# Side-chain replacements in a nanobody modelled against a Paraburkholderia RNase A-like domain

The nanobody covered a patch of β-strands and adjoining loops on its target, an RNase A-like domain-containing protein from Paraburkholderia. The strands offered hydrophobic side chains alongside an arginine and a lysine, and one loop displayed a tryptophan between prolines. CDR3 made most of the contacts, with CDR2 reaching that loop. All structures and outcomes described here are computed predictions, plausible but not verified by measurement.

Target sequence: MEHEARTLNGTGGHTLLKHVGKDEAWLRQRLKDEPWIPAATSFKDQRTAERAISEVMMADADRIRLWARSTGMRAPLRITKHVSEDIGYGIVRKTGGLVMGNKVLVVLKGETYNGMPYYVLTAFVDL

Starting nanobody sequence: QVKLEESGGGLVQAGGSLRLSCAASERSFSSYNAAWFRQAPGAEREFVAVIRASDGATYYADSVKGRFTISRDNAKVTVYLQMNNLKREDTAVYFCAVFRFPYFIGEADFYDYWGQGTQVTVSS

Predicted complex (target, then binder):
Amino acid sequence: MEHEARTLNGTGGHTLLKHVGKDEAWLRQRLKDEPWIPAATSFKDQRTAERAISEVMMADADRIRLWARSTGMRAPLRITKHVSEDIGYGIVRKTGGLVMGNKVLVVLKGETYNGMPYYVLTAFVDL
Amino acid sequence: QVKLEESGGGLVQAGGSLRLSCAASERSFSSYNAAWFRQAPGAEREFVAVIRASDGATYYADSVKGRFTISRDNAKVTVYLQMNNLKREDTAVYFCAVFRFPYFIGEADFYDYWGQGTQVTVSS
């Protein structure tokens, strides 16, 4: 809980700036600006993002601990989980429509931050 | 784990050409997007070019567009960077990197595996 909140406020700035509370016009502009991405997505709001990320981190806590202690920690850890409710929305490039989503992707970077051997590099709704 | 080894760097005159190669240790390489980054002394590592595994689409930094070409040969487990019309500002260590994630292609932190780098020096 405490590490999760600090990560969102401290090291998750990229996540909060690009992936929370964005409207449809912003998402469509992102697809134009970044032609390589398959979708542009947003969490509904910050509280929803924090709850969804916390759920993922708690559900995979043992996997995260094992990864954090391994010599393979150089590569980022990517965790995808379905959660029980819609947590955000996005536009899939191939279909073009705005759709709801309940799948979260969390990316961890294996670098020491605030006494922890890793931090959340980004998180977003995965469509 | 994919190990990457760059080669082909060296000293070249401005306006000249050079071809970099990056050999991968495993055939699973074909499922990875491959990219070149570069780092000049005292600068941050910067994106140069990427080739996408799924469809072979390529993307380039504006500073190299029209001069550099990324390509890959999955049978040889190798990615290439053809560098034409080289300029002094192209002087850097060039790194090969791979990842499977379809987002943030210009951001080094999201790349899974890296080579050791090869030096390119462009002289007047």

Residues are numbered sequentially along each chain, not by an antibody convention. Every replacement was made in the binder, starting from the best design so far, and was judged against that design.

Step 1. D109Q replaced a CDR3 aspartate that formed a salt bridge and a backbone hydrogen bond with target K109, packed against target L121, and lay near the like-charged target E111. The predicted call was no real difference, and D109 stayed. Glutamine kept the backbone bond and L121 contact, while binder F110 lost its backbone bond to target R78. Removing the charge may have cancelled an attraction and a repulsion together.

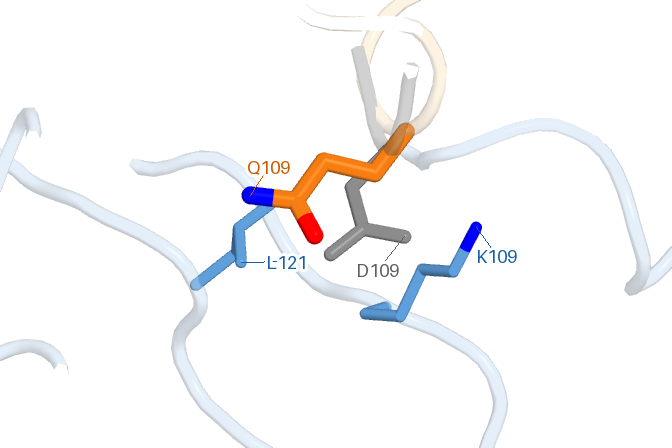
D109Q beside target K109 and L121, with the old side chain in gray, the new one in orange and target residues in blue. These views use one predicted model apiece and draw its polar contacts as dashes; a bond that most other predictions lack is treated as absent in the text.

Step 2. F104L replaced a CDR3 phenylalanine lying against target T122 and F124. Applied to this binder, it was predicted to yield far looser binding and was dropped. The model could not place the variant reliably. Leucine is hydrophobic too, so the missing feature was probably the broad, flat ring.

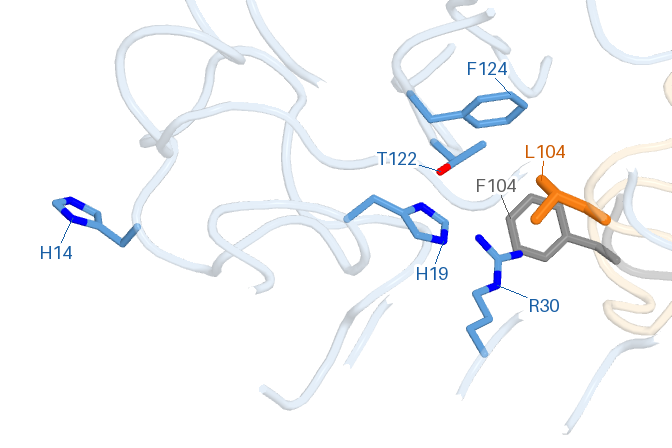
F104L with target H19, T122 and F124.

Step 3. F104Y added a hydroxyl to that same ring against target T122 and F124. On a first reading of the prediction, it seemed to help binding, and it was carried forward. Tyrosine still packed on T122 and hydrogen-bonded to target H19 and T122, although the F124 contact and the bonds from binder R52 and F110 to target W36 and R78, respectively, dropped out. The site apparently suited a ring with a polar tip.

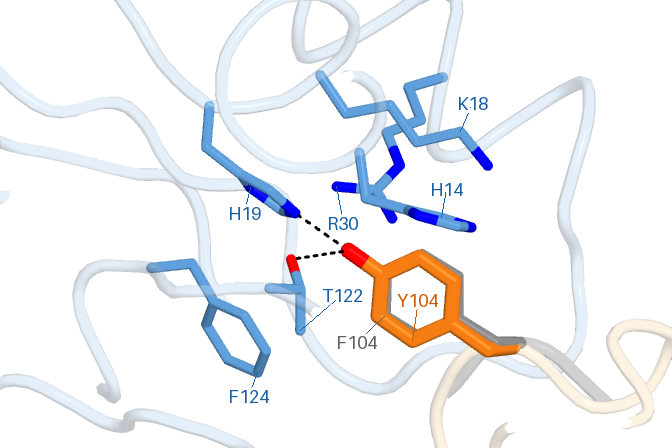
F104Y with target H19, T122 and F124.

Step 4. F99L replaced a CDR3 phenylalanine that had no consistent contact with the target. In this model, it appeared to leave the binder better at binding, and it was kept. Leucine only grazed target R78, but neighbouring binder R100 gained a backbone hydrogen bond to that arginine. The benefit may have been indirect, with a smaller side chain letting the loop settle.

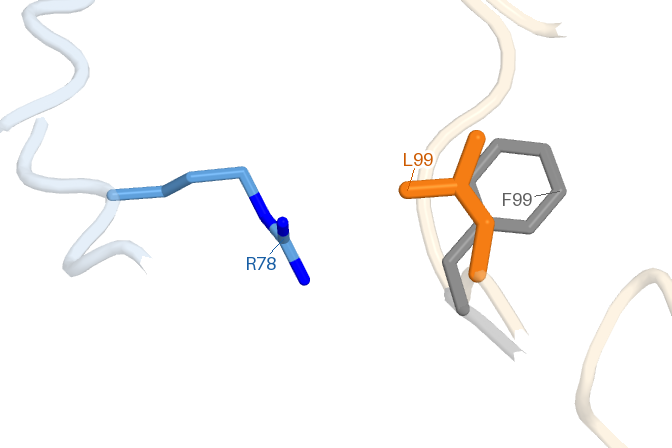
F99L near target R78.

Step 5. F110L replaced a CDR3 ring resting on target V107, L121 and T122. The predicted call was far worse, and F110 stayed. Leucine retained only V107 of the three and made a backbone bond to target R78. Binder Y103 and Y104 picked up target A39 and K18, respectively, while several contacts, including the binder R100 bond, disappeared. Leucine probably could not span the patch as the ring had.

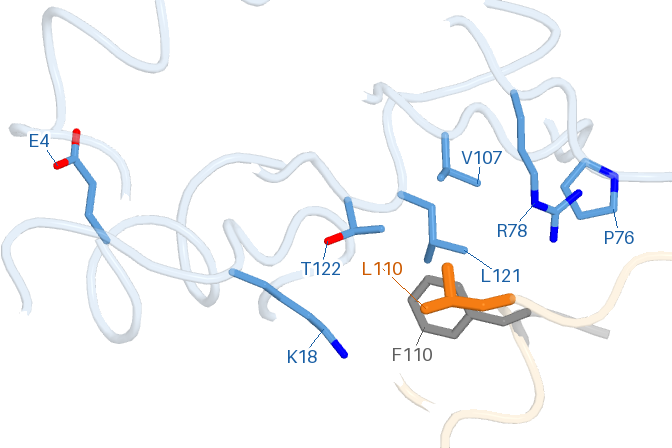
F110L with target R78, V107, L121 and T122.

Step 6. F101L and Y104F were made together in CDR3. F101 had packed against target R78, L105, V107 and F124, and Y104 had packed on and hydrogen-bonded to target T122. The pair yielded a looser predicted binder and was discarded. L101 reached only R78, F104 traded the hydrogen bond for F124 contact, and binder R100 lost its backbone bond and lay against the like-charged R78. Undoing step 3 probably contributed, so the cost of F101L alone remained unknown.

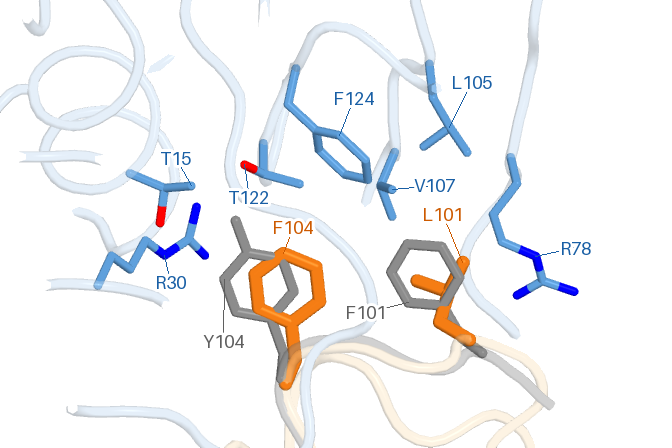
F101L and Y104F with target R78, L105, V107, T122 and F124.

Step 7. Y104R and F110I replaced the rings lying on target T122 and on target V107, L121 and T122, respectively. In the prediction, the pair seemed to hurt binding severely, and neither was kept. R104 still touched T122 and hydrogen-bonded to target T15, while I110 held V107 and L121 only. Losing either ring could have been responsible.

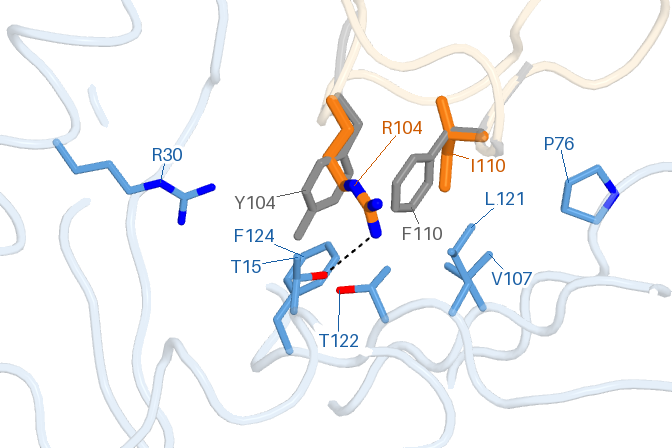
Y104R and F110I with target T15, V107, L121 and T122.

Step 8. Y103G removed a CDR3 side chain that packed against target I37, P38 and F124. In this model, it appeared to leave the binder far worse at binding, and it was rejected. No dependable bound arrangement emerged. Glycine presumably both gave up the packing between the target's loop and strand and made CDR3 more flexible.

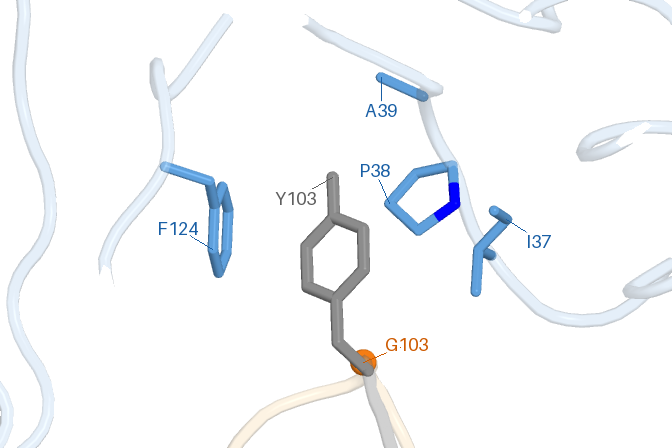
Y103G laid onto the earlier design's pose, with target I37, P38, A39 and F124.

Step 9. Y59W and Y113W enlarged two rings, one in CDR2 against target W36 and one in CDR3 against target A75. The predicted call was better, and both were carried forward. Each tryptophan kept its predecessor's partner, and binder D112 also packed on A75. Broader rings may have covered these loops more fully, but neither replacement was tested alone.

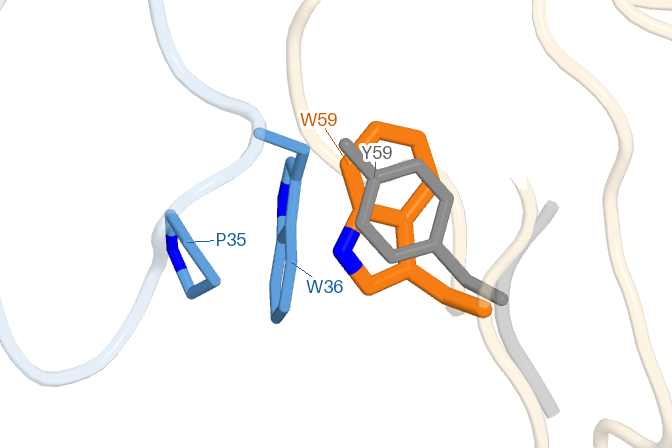
Y59W with target P35 and W36.

Step 10. F110Y added a hydroxyl to the ring on target V107, L121 and T122. Applied to this binder, it yielded predicted binding about equal to that of the best design so far, so F110 stayed. Tyrosine preserved all three contacts, and binder D109 regained its salt bridge with target K109. The ring seemed to be what mattered, since the hydroxyl found no hydrogen-bond partner on the target.

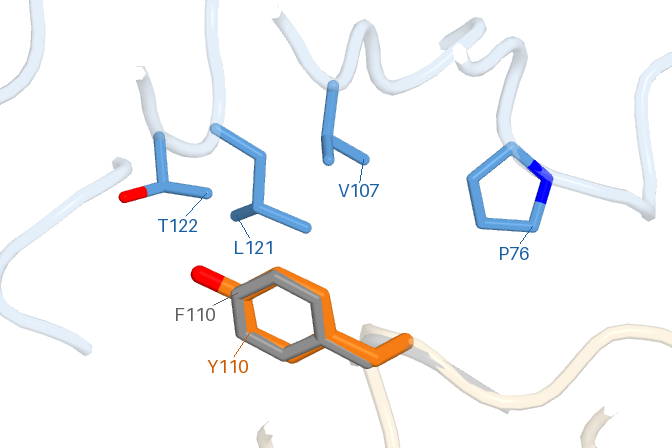
F110Y with target V107, L121 and T122.

Step 11. F110Q put an amide in place of that ring on target V107, L121 and T122. The prediction suggested that it hurt binding, and it was dropped. Glutamine kept only L121 and made a backbone bond to target R78, while binder R100 lost its own and binder Y104 gained target F124. Poorer coverage was again the likely cause, though the contacts did not explain why polar glutamine cost less than leucine.

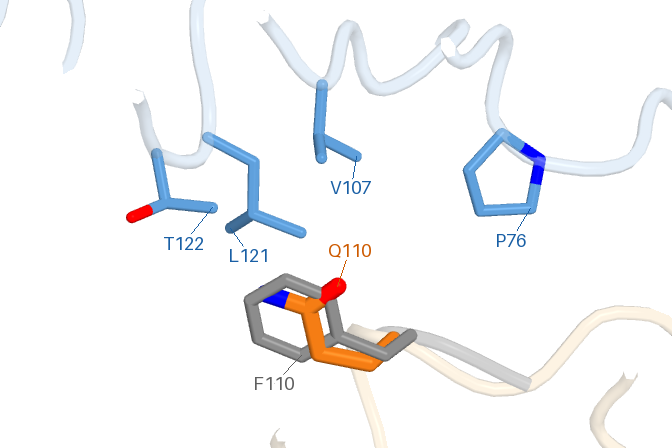
F110Q with target V107, L121 and T122.

Step 12. F101W and Y103V replaced the ring on target R78, L105, V107 and F124 and the ring on target I37, P38 and F124. In this model, they appeared to leave the binder far worse at binding, and both were discarded. W101 touched only R78, V103 only I37, and the binder R100 bond was lost. Tryptophan may have fitted poorly or valine fallen short, but the effects could not be separated.

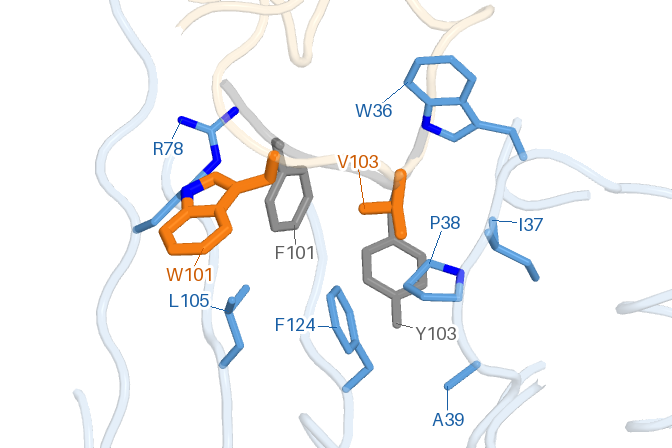
F101W and Y103V with target I37, P38, R78, L105 and F124.

Step 13. L99Y and Y103D replaced the leucine that brushed target R78 and the tyrosine on target I37, P38 and F124. The predicted call was far worse, and neither was kept. The complex could not be modelled with confidence. A carboxylate would be ill suited to that nonpolar patch, although the return of a ring at binder position 99 may also have hurt.

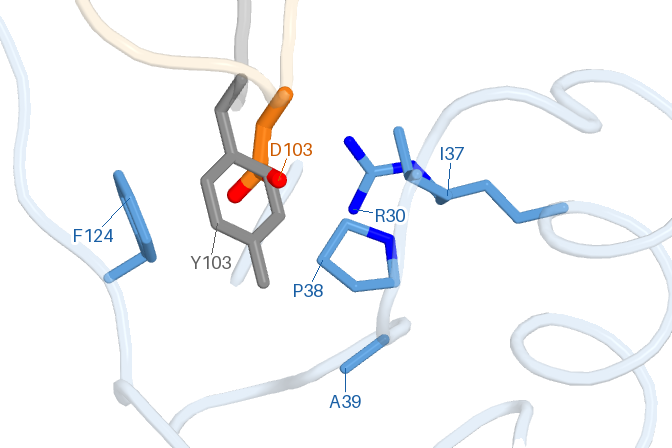
Y103D with target I37, P38, A39 and F124.

Step 14. Y111E replaced a CDR3 tyrosine that made only glancing contact with target P76. It yielded a far looser predicted binder and was rejected. The variant had no reliable placement, which so small a contact did not explain. The tyrosine may have supported the shape of CDR3, or the new charge may have been unwelcome.

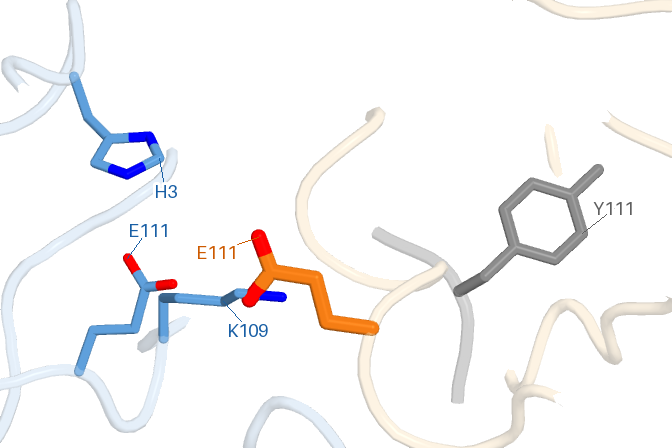
Binder Y111E laid onto the earlier design's pose, with target H3, K109 and E111.

Step 15. P102Y and F110P replaced the CDR3 proline against target P38 and the ring on target V107, L121 and T122. In the prediction, they seemed to hurt binding greatly, and both were dropped. Again, no trustworthy complex was obtained. Removing one proline and adding another could have reshaped the loop, in addition to sacrificing the F110 ring.

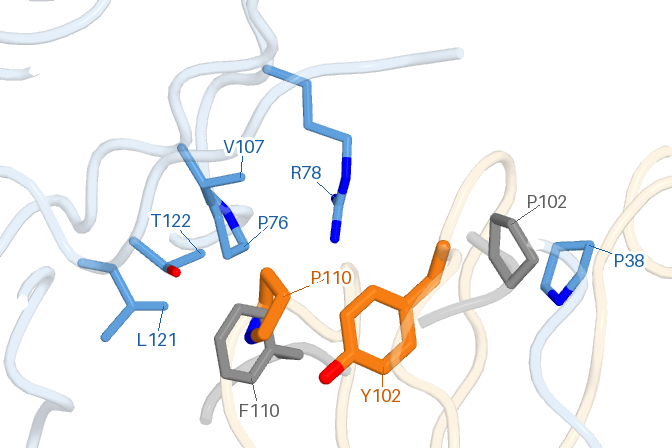
P102Y and F110P with target P38, V107, L121 and T122.

Step 16. F101Q and D112Y replaced the ring on target R78, L105, V107 and F124 and a CDR3 aspartate that touched target A75 and formed a salt bridge with R78. In this model, they appeared to leave the binder far worse at binding, and neither was kept. Q101 merely skimmed R78, Y112 skimmed A75, P76 and R78, and the binder R100 bond vanished. Packing, charge pairing and hydrogen bonding around R78 were all weakened, probably with a combined cost.

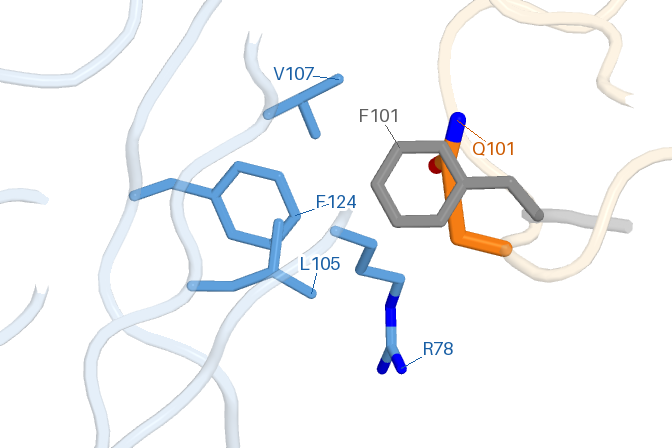
F101Q with target R78, L105, V107 and F124.

Step 17. Y103R replaced the tyrosine on target I37, P38 and F124. The predicted call was far worse, and Y103 stayed. Arginine kept I37 and F124 and hydrogen-bonded to the backbone of target A39, but lost P38 and approached the like-charged target R30. Contacts around target W36 were rearranged, and the binder R100 bond was lost. Repulsion may have compounded the loss of the ring.

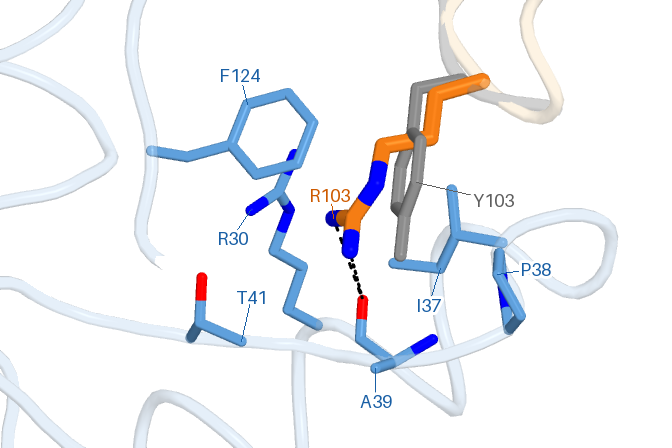
Y103R with target R30, I37, P38, A39 and F124.

The best design overall came from step 9 and carried Y59W, F99L, F104Y and Y113W. It was predicted to bind far better than the starting nanobody, with a confidently modelled interface.

Final nanobody sequence: QVKLEESGGGLVQAGGSLRLSCAASERSFSSYNAAWFRQAPGAEREFVAVIRASDGATWYADSVKGRFTISRDNAKVTVYLQMNNLKREDTAVYFCAVLRFPYYIGEADFYDWWGQGTQVTVSS

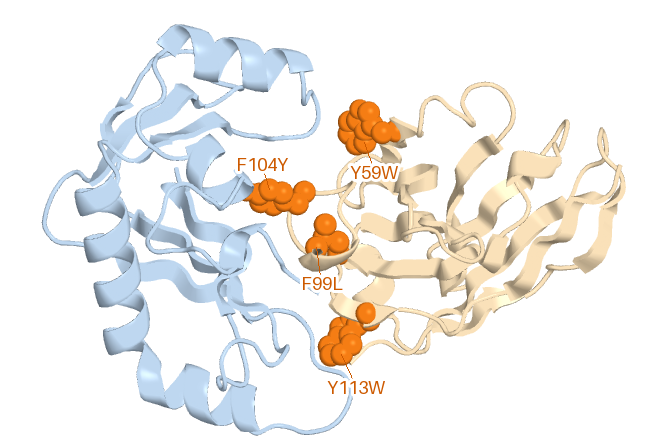
The final complex, with the target in pale blue, the binder in pale orange and side chains that differ from the start as orange spheres.

Against this target, the predictions favored aromatic CDR3 side chains spread across the strands and the adjacent loop. Binder position 103 suited tyrosine against target I37, P38 and F124. Position 104 preferred tyrosine to phenylalanine, probably for its hydrogen bonds to target H19 and T122, whereas position 110 accepted either ring over target V107, L121 and T122. Binder F101, P102 and D112 also appeared worth retaining, although they were only replaced in pairs with other residues. F101 and D112, together with the binder R100 backbone, engaged target R78.

At the margins, the predictions favored leucine at binder position 99 and the pair of tryptophans at 59 and 113, and were indifferent between aspartate and glutamine at 109. They argued against non-aromatic residues at 103, 104 and 110, even hydrophobic ones, against positive charge near target R30, and against glutamate in place of binder Y111, despite how little of the target that tyrosine touched.